# Reading an antibody interface with GroES, substitution by substitution

The starting design is an antibody Fv whose heavy and light chains both rest against GroES, a co-chaperonin, here from a flowering plant. All structures and effects of sequence changes are computed, not measured.

Target sequence: MAKRLIPSLNRVLVEKLLKPSKSAGGILLPETTKQLNAAKVVAVGPGDRDRDGKLIPVSLSEGDTVLLPEYGGTEVKLAEKEYLLFREHDILGKLEE

Starting design: VH: QVQLQESGPGLVKPSETLSLTCTVSGFPVDSYNLHWVRQAPGKGLEWLGVIIPLGLPEYNTPFTSRLTISVDTSKNQFSLKLSSVTAADTAVYYCARRYGSGLLHWGQGTLVTVSS VL: EIVLTQSPDFQSVTPKEKVTITCRASQSVIDRLHWYQQKPDQSPKLLIKHASTLESGIPSRFSGSGSGTDFTLTINSLEAEDAATYYCQQSRRFPYTFGQGTKLEIK

The predicted pose of the binder on its target:
Amino acid sequence: MAKRLIPSLNRVLVEKLLKPSKSAGGILLPETTKQLNAAKVVAVGPGDRDRDGKLIPVSLSEGDTVLLPEYGGTEVKLAEKEYLLFREHDILGKLEE
Amino acid sequence: QVQLQESGPGLVKPSETLSLTCTVSGFPVDSYNLHWVRQAPGKGLEWLGVIIPLGLPEYNTPFTSRLTISVDTSKNQFSLKLSSVTAADTAVYYCARRYGSGLLHWGQGTLVTVSS
Amino acid sequence: EIVLTQSPDFQSVTPKEKVTITCRASQSVIDRLHWYQQKPDQSPKLLIKHASTLESGIPSRFSGSGSGTDFTLTINSLEAEDAATYYCQQSRRFPYTFGQGTKLEIK
Repeated sequence: MAKRLIPSLNRVLVEKLLKPSKSAGGILLPETTKQLNAAKVVAVGPGDRDRDGKLIPVSLSEGDTVLLPEYGGTEVKLAEKEYLLFREHDILGKLEE
Repeated sequence: QVQLQESGPGLVKPSETLSLTCTVSGFPVDSYNLHWVRQAPGKGLEWLGVIIPLGLPEYNTPFTSRLTISVDTSKNQFSLKLSSVTAADTAVYYCARRYGSGLLHWGQGTLVTVSS
Repeated sequence: EIVLTQSPDFQSVTPKEKVTITCRASQSVIDRLHWYQQKPDQSPKLLIKHASTLESGIPSRFSGSGSGTDFTLTINSLEAEDAATYYCQQSRRFPYTFGQGTKLEIK
């Protein structure tokens, strides 16, 4: 990577995944199909500290797929690529494989 | 049934480009993290990189200038190209699928020899 | 980059003995540490995921433990078919990395 962001605290840098407009068979998806707000984790912060000063690391790891809220996140452009920066608690969940 | 199978030439001349294809079945090629891993004869496993569904590839640091991983959804394949090869690139090359955080499904591997 | 250091590099063991292989990470991988078995001329086979979760179809004599930086693979009552090279691998951060391997042979 020519440029790398290390998120602070419990922040997570993600690359939003764009779902194709067609199914695997080439059939256009219905208008009522909600666009998937999924993203791939590309960097995680070190975590946050509890009241006793113990580090609580971010539970997400690079390569995980997560579900994003409809709104939120800070847009980040690094080396001409578009990312989003979220606090971990604002991410809706991890999608299991 | 999930299957991955590597294919490509077994012999590549120094300074040329090594090109391999992994044909996958049992799942769409653009639905999982797909990886290339290699192993030089008698040596350990070396992670080369990953293609993320609908996202950008990630490459191991020594390979960022020489390695390209790409996907062909129409053929259900993903590919590796490694430019400017030397004898140090002689290895068995594996494609693998990440499933549940680990690399669960592997191809059988293909030996590529870099020799004059 | 997270370096994984396995110990020992090589071990010659008697059948039915307990075998312990360690993997130390240069920084925390929390539980994103996986173990693979590789027999000669074969692809690696996933044994343990997330430090301690046995993959489906793997014999129960295999177990994994640890978190953070220190991890252990245990083979309880070694069988002849367990002669192989074992690798740990982390999926916490790109680049994903493997340990250097531990070769087990049967006496």

Antibody residues are labelled heavy or light, and numbering runs sequentially along each chain, without a standard antibody scheme.

The light chain follows the target from Pro57 to Asp64, with CDR-L3 gathered around target Glu62. On the heavy chain, CDR-H2 lies against the target's strands at Glu15, Lys40 and Lys81, while CDR-H3 reaches the acidic target residues Asp64 and Glu97. Each round modifies the best design so far, called the parent sequence.

## Round 1

The substitution is lysine in place of heavy Ile52, which rests against target Lys40. The variant's predicted grip on the target is far looser than before, so the parent sequence stays. No reliable pose emerges, but a positive charge beside target Lys40 would plausibly be repelled.

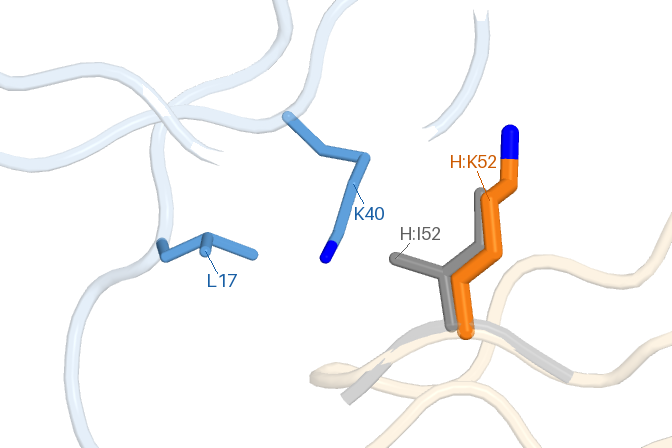
Lysine (orange) in place of heavy Ile52 (gray), with target Leu17 and Lys40 (blue). Throughout, dashed lines are the polar contacts of just the one model drawn; the text goes by what most predictions agree on, which may be fewer bonds.

## Round 2

Glutamate goes in place of heavy Arg98, which forms salt bridges with target Asp64 and Glu97 and hydrogen-bonds to the target's Gly63 backbone. Interaction is predicted to be strongly disfavoured, and the substitution is dropped. The new contacts are uncertain, but reversing the charge probably turns attraction to this acidic patch into repulsion.

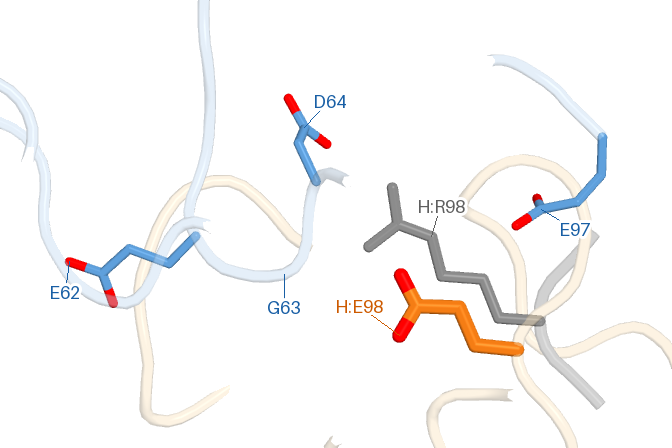
Glutamate in place of heavy Arg98, with target Gly63, Asp64 and Glu97.

## Round 3

Next is lysine in place of light Arg92, which hydrogen-bonds to target Ser61 and the backbone of target Val58, Leu60 and Glu62. Modelled binding comes out far weaker than for the parent sequence, which is retained. The variant has no dependable pose. Charge alone seems insufficient, perhaps because lysine lacks arginine's flat hydrogen-bonding group.

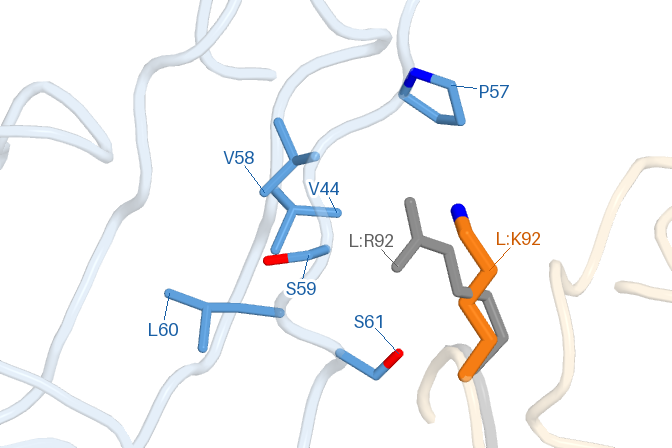
Lysine in place of light Arg92, overlaid on the parent's pose, with target Val58, Leu60 and Ser61.

## Round 4

Glycine goes in place of heavy Leu54, which only grazes target Leu17 and Leu18. The predicted verdict is a gain, and this becomes the parent sequence. Glycine lightly brushes target Lys16 through Leu18, and the backbone of heavy Leu56 gains a hydrogen bond to target Lys40. Removing the side chain may let CDR-H2 settle closer.

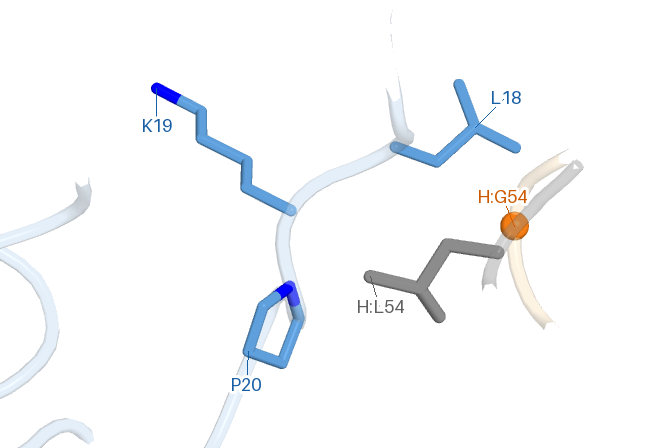
Glycine in place of heavy Leu54, with target Leu18, Lys19 and Pro20.

## Round 5

The substitution is valine in place of light Arg93, which lies against target Glu62, forms a salt bridge with it and hydrogen-bonds to the target's Val44 backbone. Given valine, binding is expected to be greatly diminished, and the variant is set aside. Its placement is uncertain, but a short nonpolar side chain could supply neither polar interaction.

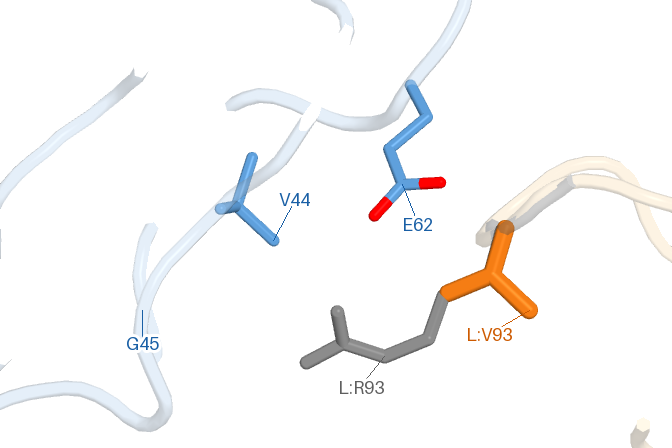
Valine in place of light Arg93, overlaid on the parent's pose, with target Val44, Gly45 and Glu62.

## Round 6

This round combines leucine in place of heavy Gly55, aspartate in place of light Arg93 and lysine in place of light Tyr96. The glycine skims target Glu15 and Leu17, while the arginine pairs with target Glu62 and the tyrosine hydrogen-bonds to that residue's backbone.

Predicted affinity goes down sharply, and nothing is kept. No trustworthy pose results. Aspartate may repel target Glu62, but the substitutions cannot be judged separately.

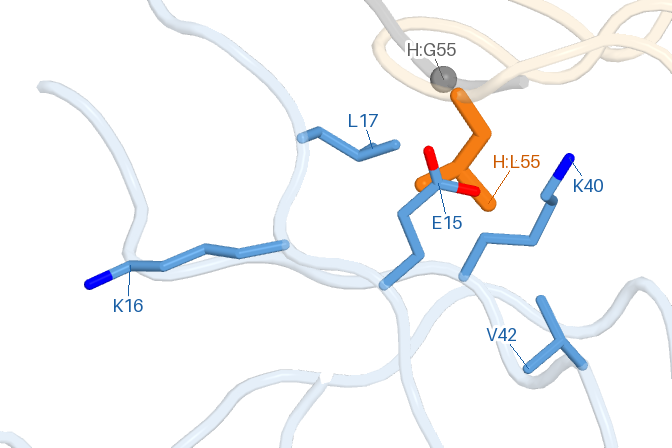
Leucine in place of heavy Gly55, overlaid on the parent's pose, with target Glu15, Leu17 and Lys40.

## Round 7

This round combines glutamate in place of heavy Tyr99, alanine in place of light Glu55 and histidine in place of light Arg92. The tyrosine leans on target Glu97, light Glu55 makes no lasting contact, and the arginine bonds to the loop around target Ser61.

The variant's predicted grip is tighter than before, and all three are carried forward. Light His92 rests against target Ser61 and keeps the hydrogen bonds to target Ser61 and Glu62, giving up those to target Val58 and Leu60. Heavy Glu99 scarcely reaches target Glu97, and light Ala55 stays out of contact. The contacts do not single out a cause.

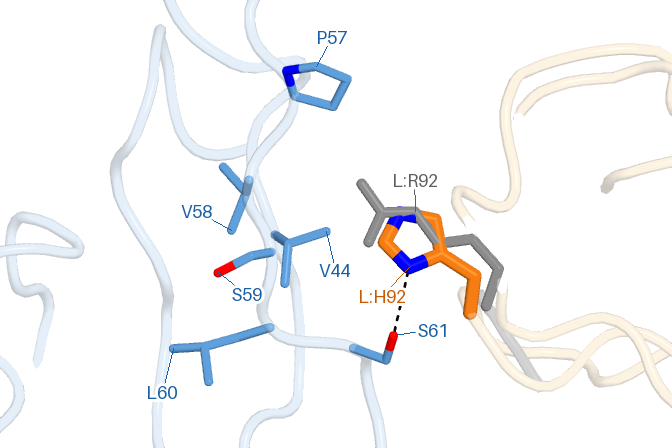
Histidine in place of light Arg92, with target Val58, Leu60 and Ser61.

## Round 8

Tryptophan goes in place of heavy Glu58, which forms a salt bridge with target Lys40 while sitting near the like charge of target Glu15. Interaction is predicted to be disfavoured, so glutamate stays. Tryptophan lies against target Arg4, but the salt bridge disappears, as do CDR-H2's backbone hydrogen bonds to target Leu18 and Glu15. These losses probably outweigh the new contacts that heavy Asn33 and Pro53 make with target Lys40.

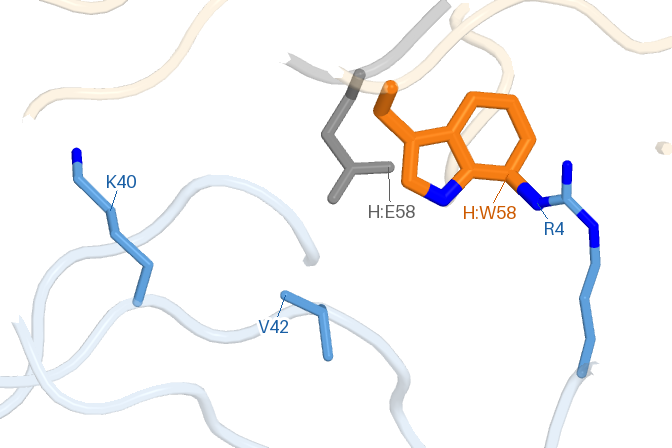
Tryptophan in place of heavy Glu58, with target Arg4, Lys40 and Val42.

## Round 9

Next is asparagine in place of light Tyr96, which hydrogen-bonds to the target's Glu62 backbone. Computed binding comes out far weaker than for the parent sequence, and tyrosine stays. Asparagine makes no consistent contact, probably because it is too short, and CDR-H2 again loses its bonds to target Leu18 and Glu15.

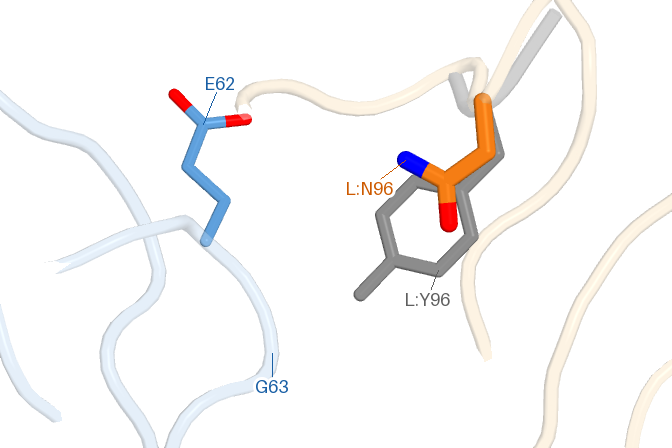
Asparagine in place of light Tyr96, with target Glu62 and Gly63.

## Round 10

Glutamate goes in place of heavy Gly55, aspartate in place of heavy Leu56 and arginine in place of light Tyr96. The glycine skims target Glu15, Leu17 and Lys40. The leucine rests on target Glu15 and Lys81, its backbone bonding to target Glu15 and Lys40, and the tyrosine holds the target's Glu62 backbone.

The predicted verdict is a large loss, and none is kept. Light Arg96 preserves the tyrosine's bond, but heavy Asp56 trades the leucine's contacts for a salt bridge with target Lys81, and heavy Glu55 approaches target Glu15. Repulsion and lost backbone bonds may both contribute.

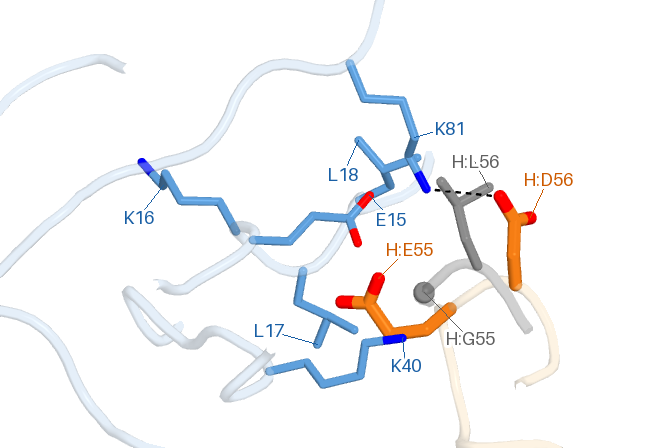
Glutamate in place of heavy Gly55 and aspartate in place of heavy Leu56, with target Glu15, Lys40 and Lys81.

## Round 11

The substitution is alanine in place of heavy Gly54, which now shares a backbone-to-backbone hydrogen bond with target Leu18. Given alanine, expected binding is diminished, so glycine stays. Alanine only brushes target Leu17, and both that bond and heavy Leu56's bond to target Glu15 vanish. Even a methyl group seems to disturb the loop's fit.

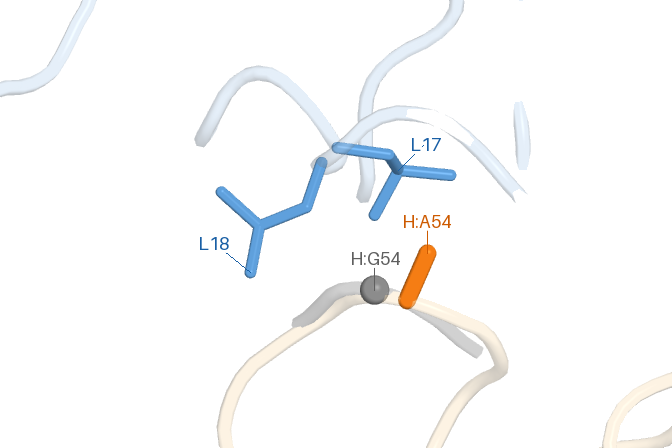
Alanine in place of heavy Gly54, with target Leu17 and Leu18.

## Round 12

Valine goes in place of heavy Gly54, the backbone partner of target Leu18. Predicted affinity goes down steeply, leaving the parent sequence unchanged. Valine presses against target Leu17, but the same hydrogen bonds are lost. With leucine, alanine and valine all trailing glycine, this position likely needs close approach or a backbone shape that glycine adopts most easily.

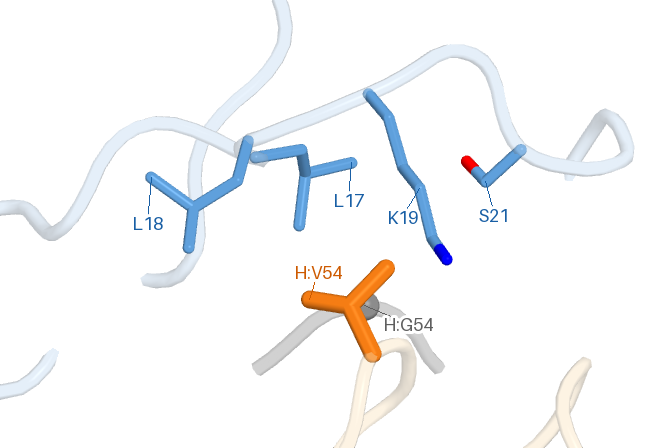
Valine in place of heavy Gly54, with target Leu17, Leu18 and Lys19.

## Round 13

Next is glycine in place of heavy Tyr32, a CDR-H1 residue in glancing contact with target Glu97. The variant's modelled grip is tighter than before, and it becomes the parent sequence.

Glycine makes no lasting contact itself. Elsewhere, the heavy Ser101 backbone gains a hydrogen bond to target Glu97 and heavy Thr61 meets target Met1, while heavy Ile52 and Arg98 lose contacts with target Gly63. Removing the ring may give CDR-H3 room to settle around target Glu97.

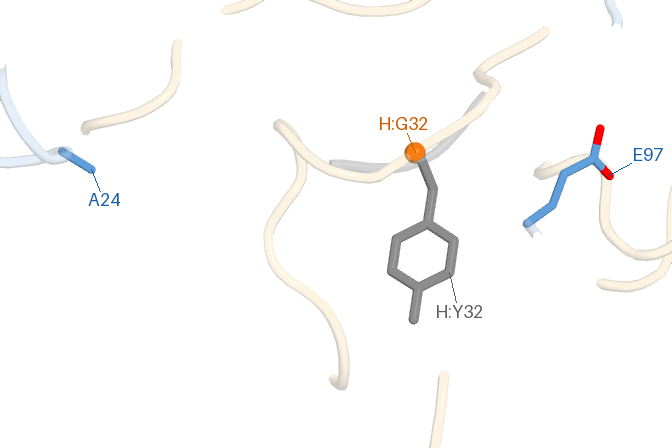
Glycine in place of heavy Tyr32, with target Ala24 and Glu97.

## Round 14

This round combines serine in place of heavy Leu56, lysine in place of heavy Arg98 and asparagine in place of light Phe94. The leucine rests on target Glu15 and Lys81, the arginine pairs with target Asp64 and Glu97, and the phenylalanine covers target Glu62 and Gly63.

Interaction is predicted to be strongly disfavoured, and all three are dropped. Without a reliable pose the cause is unclear, though reduced packing and altered salt bridges are both plausible.

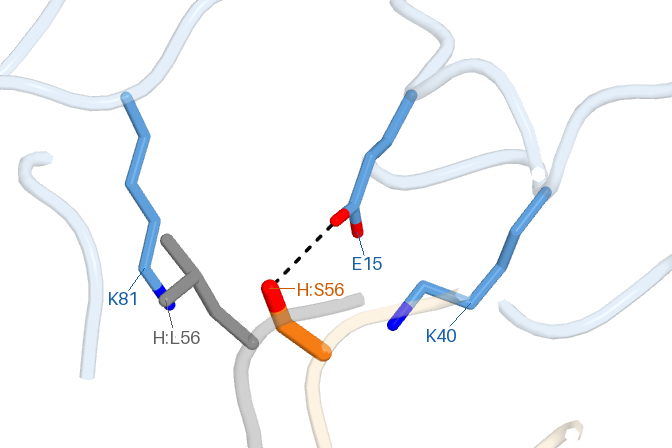
Serine in place of heavy Leu56, with target Glu15, Lys40 and Lys81.

## Round 15

Tyrosine goes in place of heavy Ile52, asparagine in place of light Arg32 and histidine in place of light Phe94. The isoleucine touches target Leu17 and Lys40, the arginine hydrogen-bonds to target Ser59 and Ser61, and the phenylalanine covers target Glu62 and Gly63.

Predicted binding comes out far weaker than for the parent sequence, which stands. The antibody sits differently: heavy Tyr52 meets target Pro46 and Leu55, light His94 meets target Leu55 and Pro57, and light Asn32 grazes target Ser59. Together, the substitutions appear to spoil the original fit.

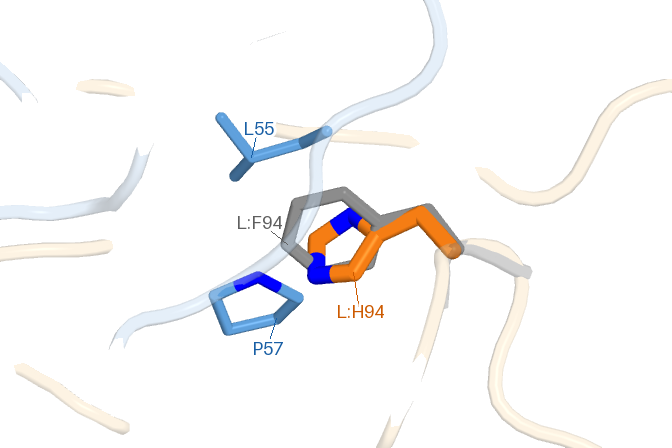
Histidine in place of light Phe94, with the parent overlaid on the variant's pose, beside target Leu55 and Pro57.

## Round 16

Arginine goes in place of light His92, which rests on target Ser61 and hydrogen-bonds to it and to the target's Glu62 backbone. The predicted verdict is roughly neutral, so histidine stays. Arginine regains its bonds to target Val58 and Leu60, perhaps offset by packing lost elsewhere against target Met1, Val44 and Ser59. This suggests that histidine alone does not explain round 7.

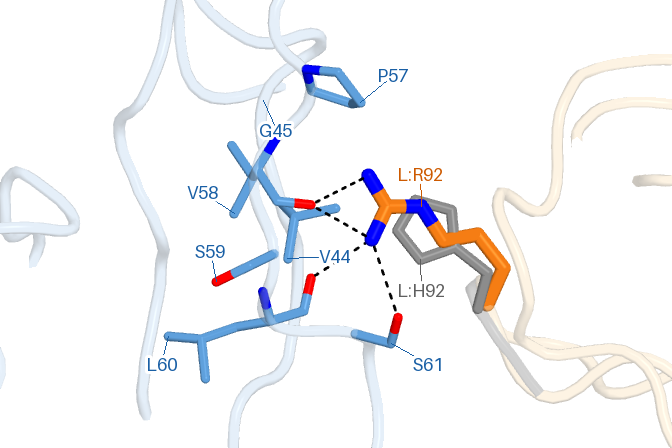
Arginine in place of light His92, with target Val58, Leu60 and Ser61.

## What this target wants

The best design comes from round 13 and is predicted to bind far better than the start, with a confidently modelled interface. It carries heavy Gly32, Gly54 and Glu99, and light Ala55 and His92.

Final design: VH: QVQLQESGPGLVKPSETLSLTCTVSGFPVDSGNLHWVRQAPGKGLEWLGVIIPGGLPEYNTPFTSRLTISVDTSKNQFSLKLSSVTAADTAVYYCARREGSGLLHWGQGTLVTVSS VL: EIVLTQSPDFQSVTPKEKVTITCRASQSVIDRLHWYQQKPDQSPKLLIKHASTLASGIPSRFSGSGSGTDFTLTINSLEAEDAATYYCQQSHRFPYTFGQGTKLEIK

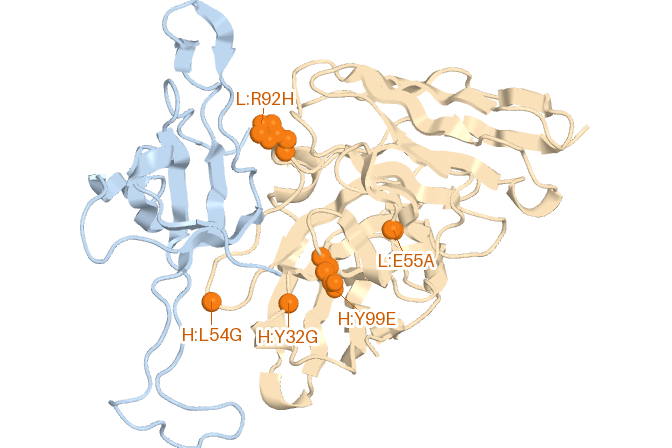
The final complex, with the target pale blue, the antibody pale orange and side chains that differ from the start as orange spheres.

The predictions favour arginine at heavy 98 and light 93, facing the target's acidic Asp64, Glu97 and Glu62. They favour tyrosine at light 96 to reach the target's backbone, and either histidine or arginine at light 92 to engage target Ser61.

Around target Lys40, they favour nonpolar heavy Ile52 and acidic heavy Glu58. Glycine is preferred at heavy 54 and 32, apparently because it lets backbone hydrogen bonds form. Heavy Leu56, light Phe94 and light Arg32 also look worth keeping, although they are only tested in combinations.

The predictions argue against placing like charges opposite target Lys40 or the acidic patch, shortening light 93 or 96, using lysine at light 92, and adding bulk at heavy 54 or 58.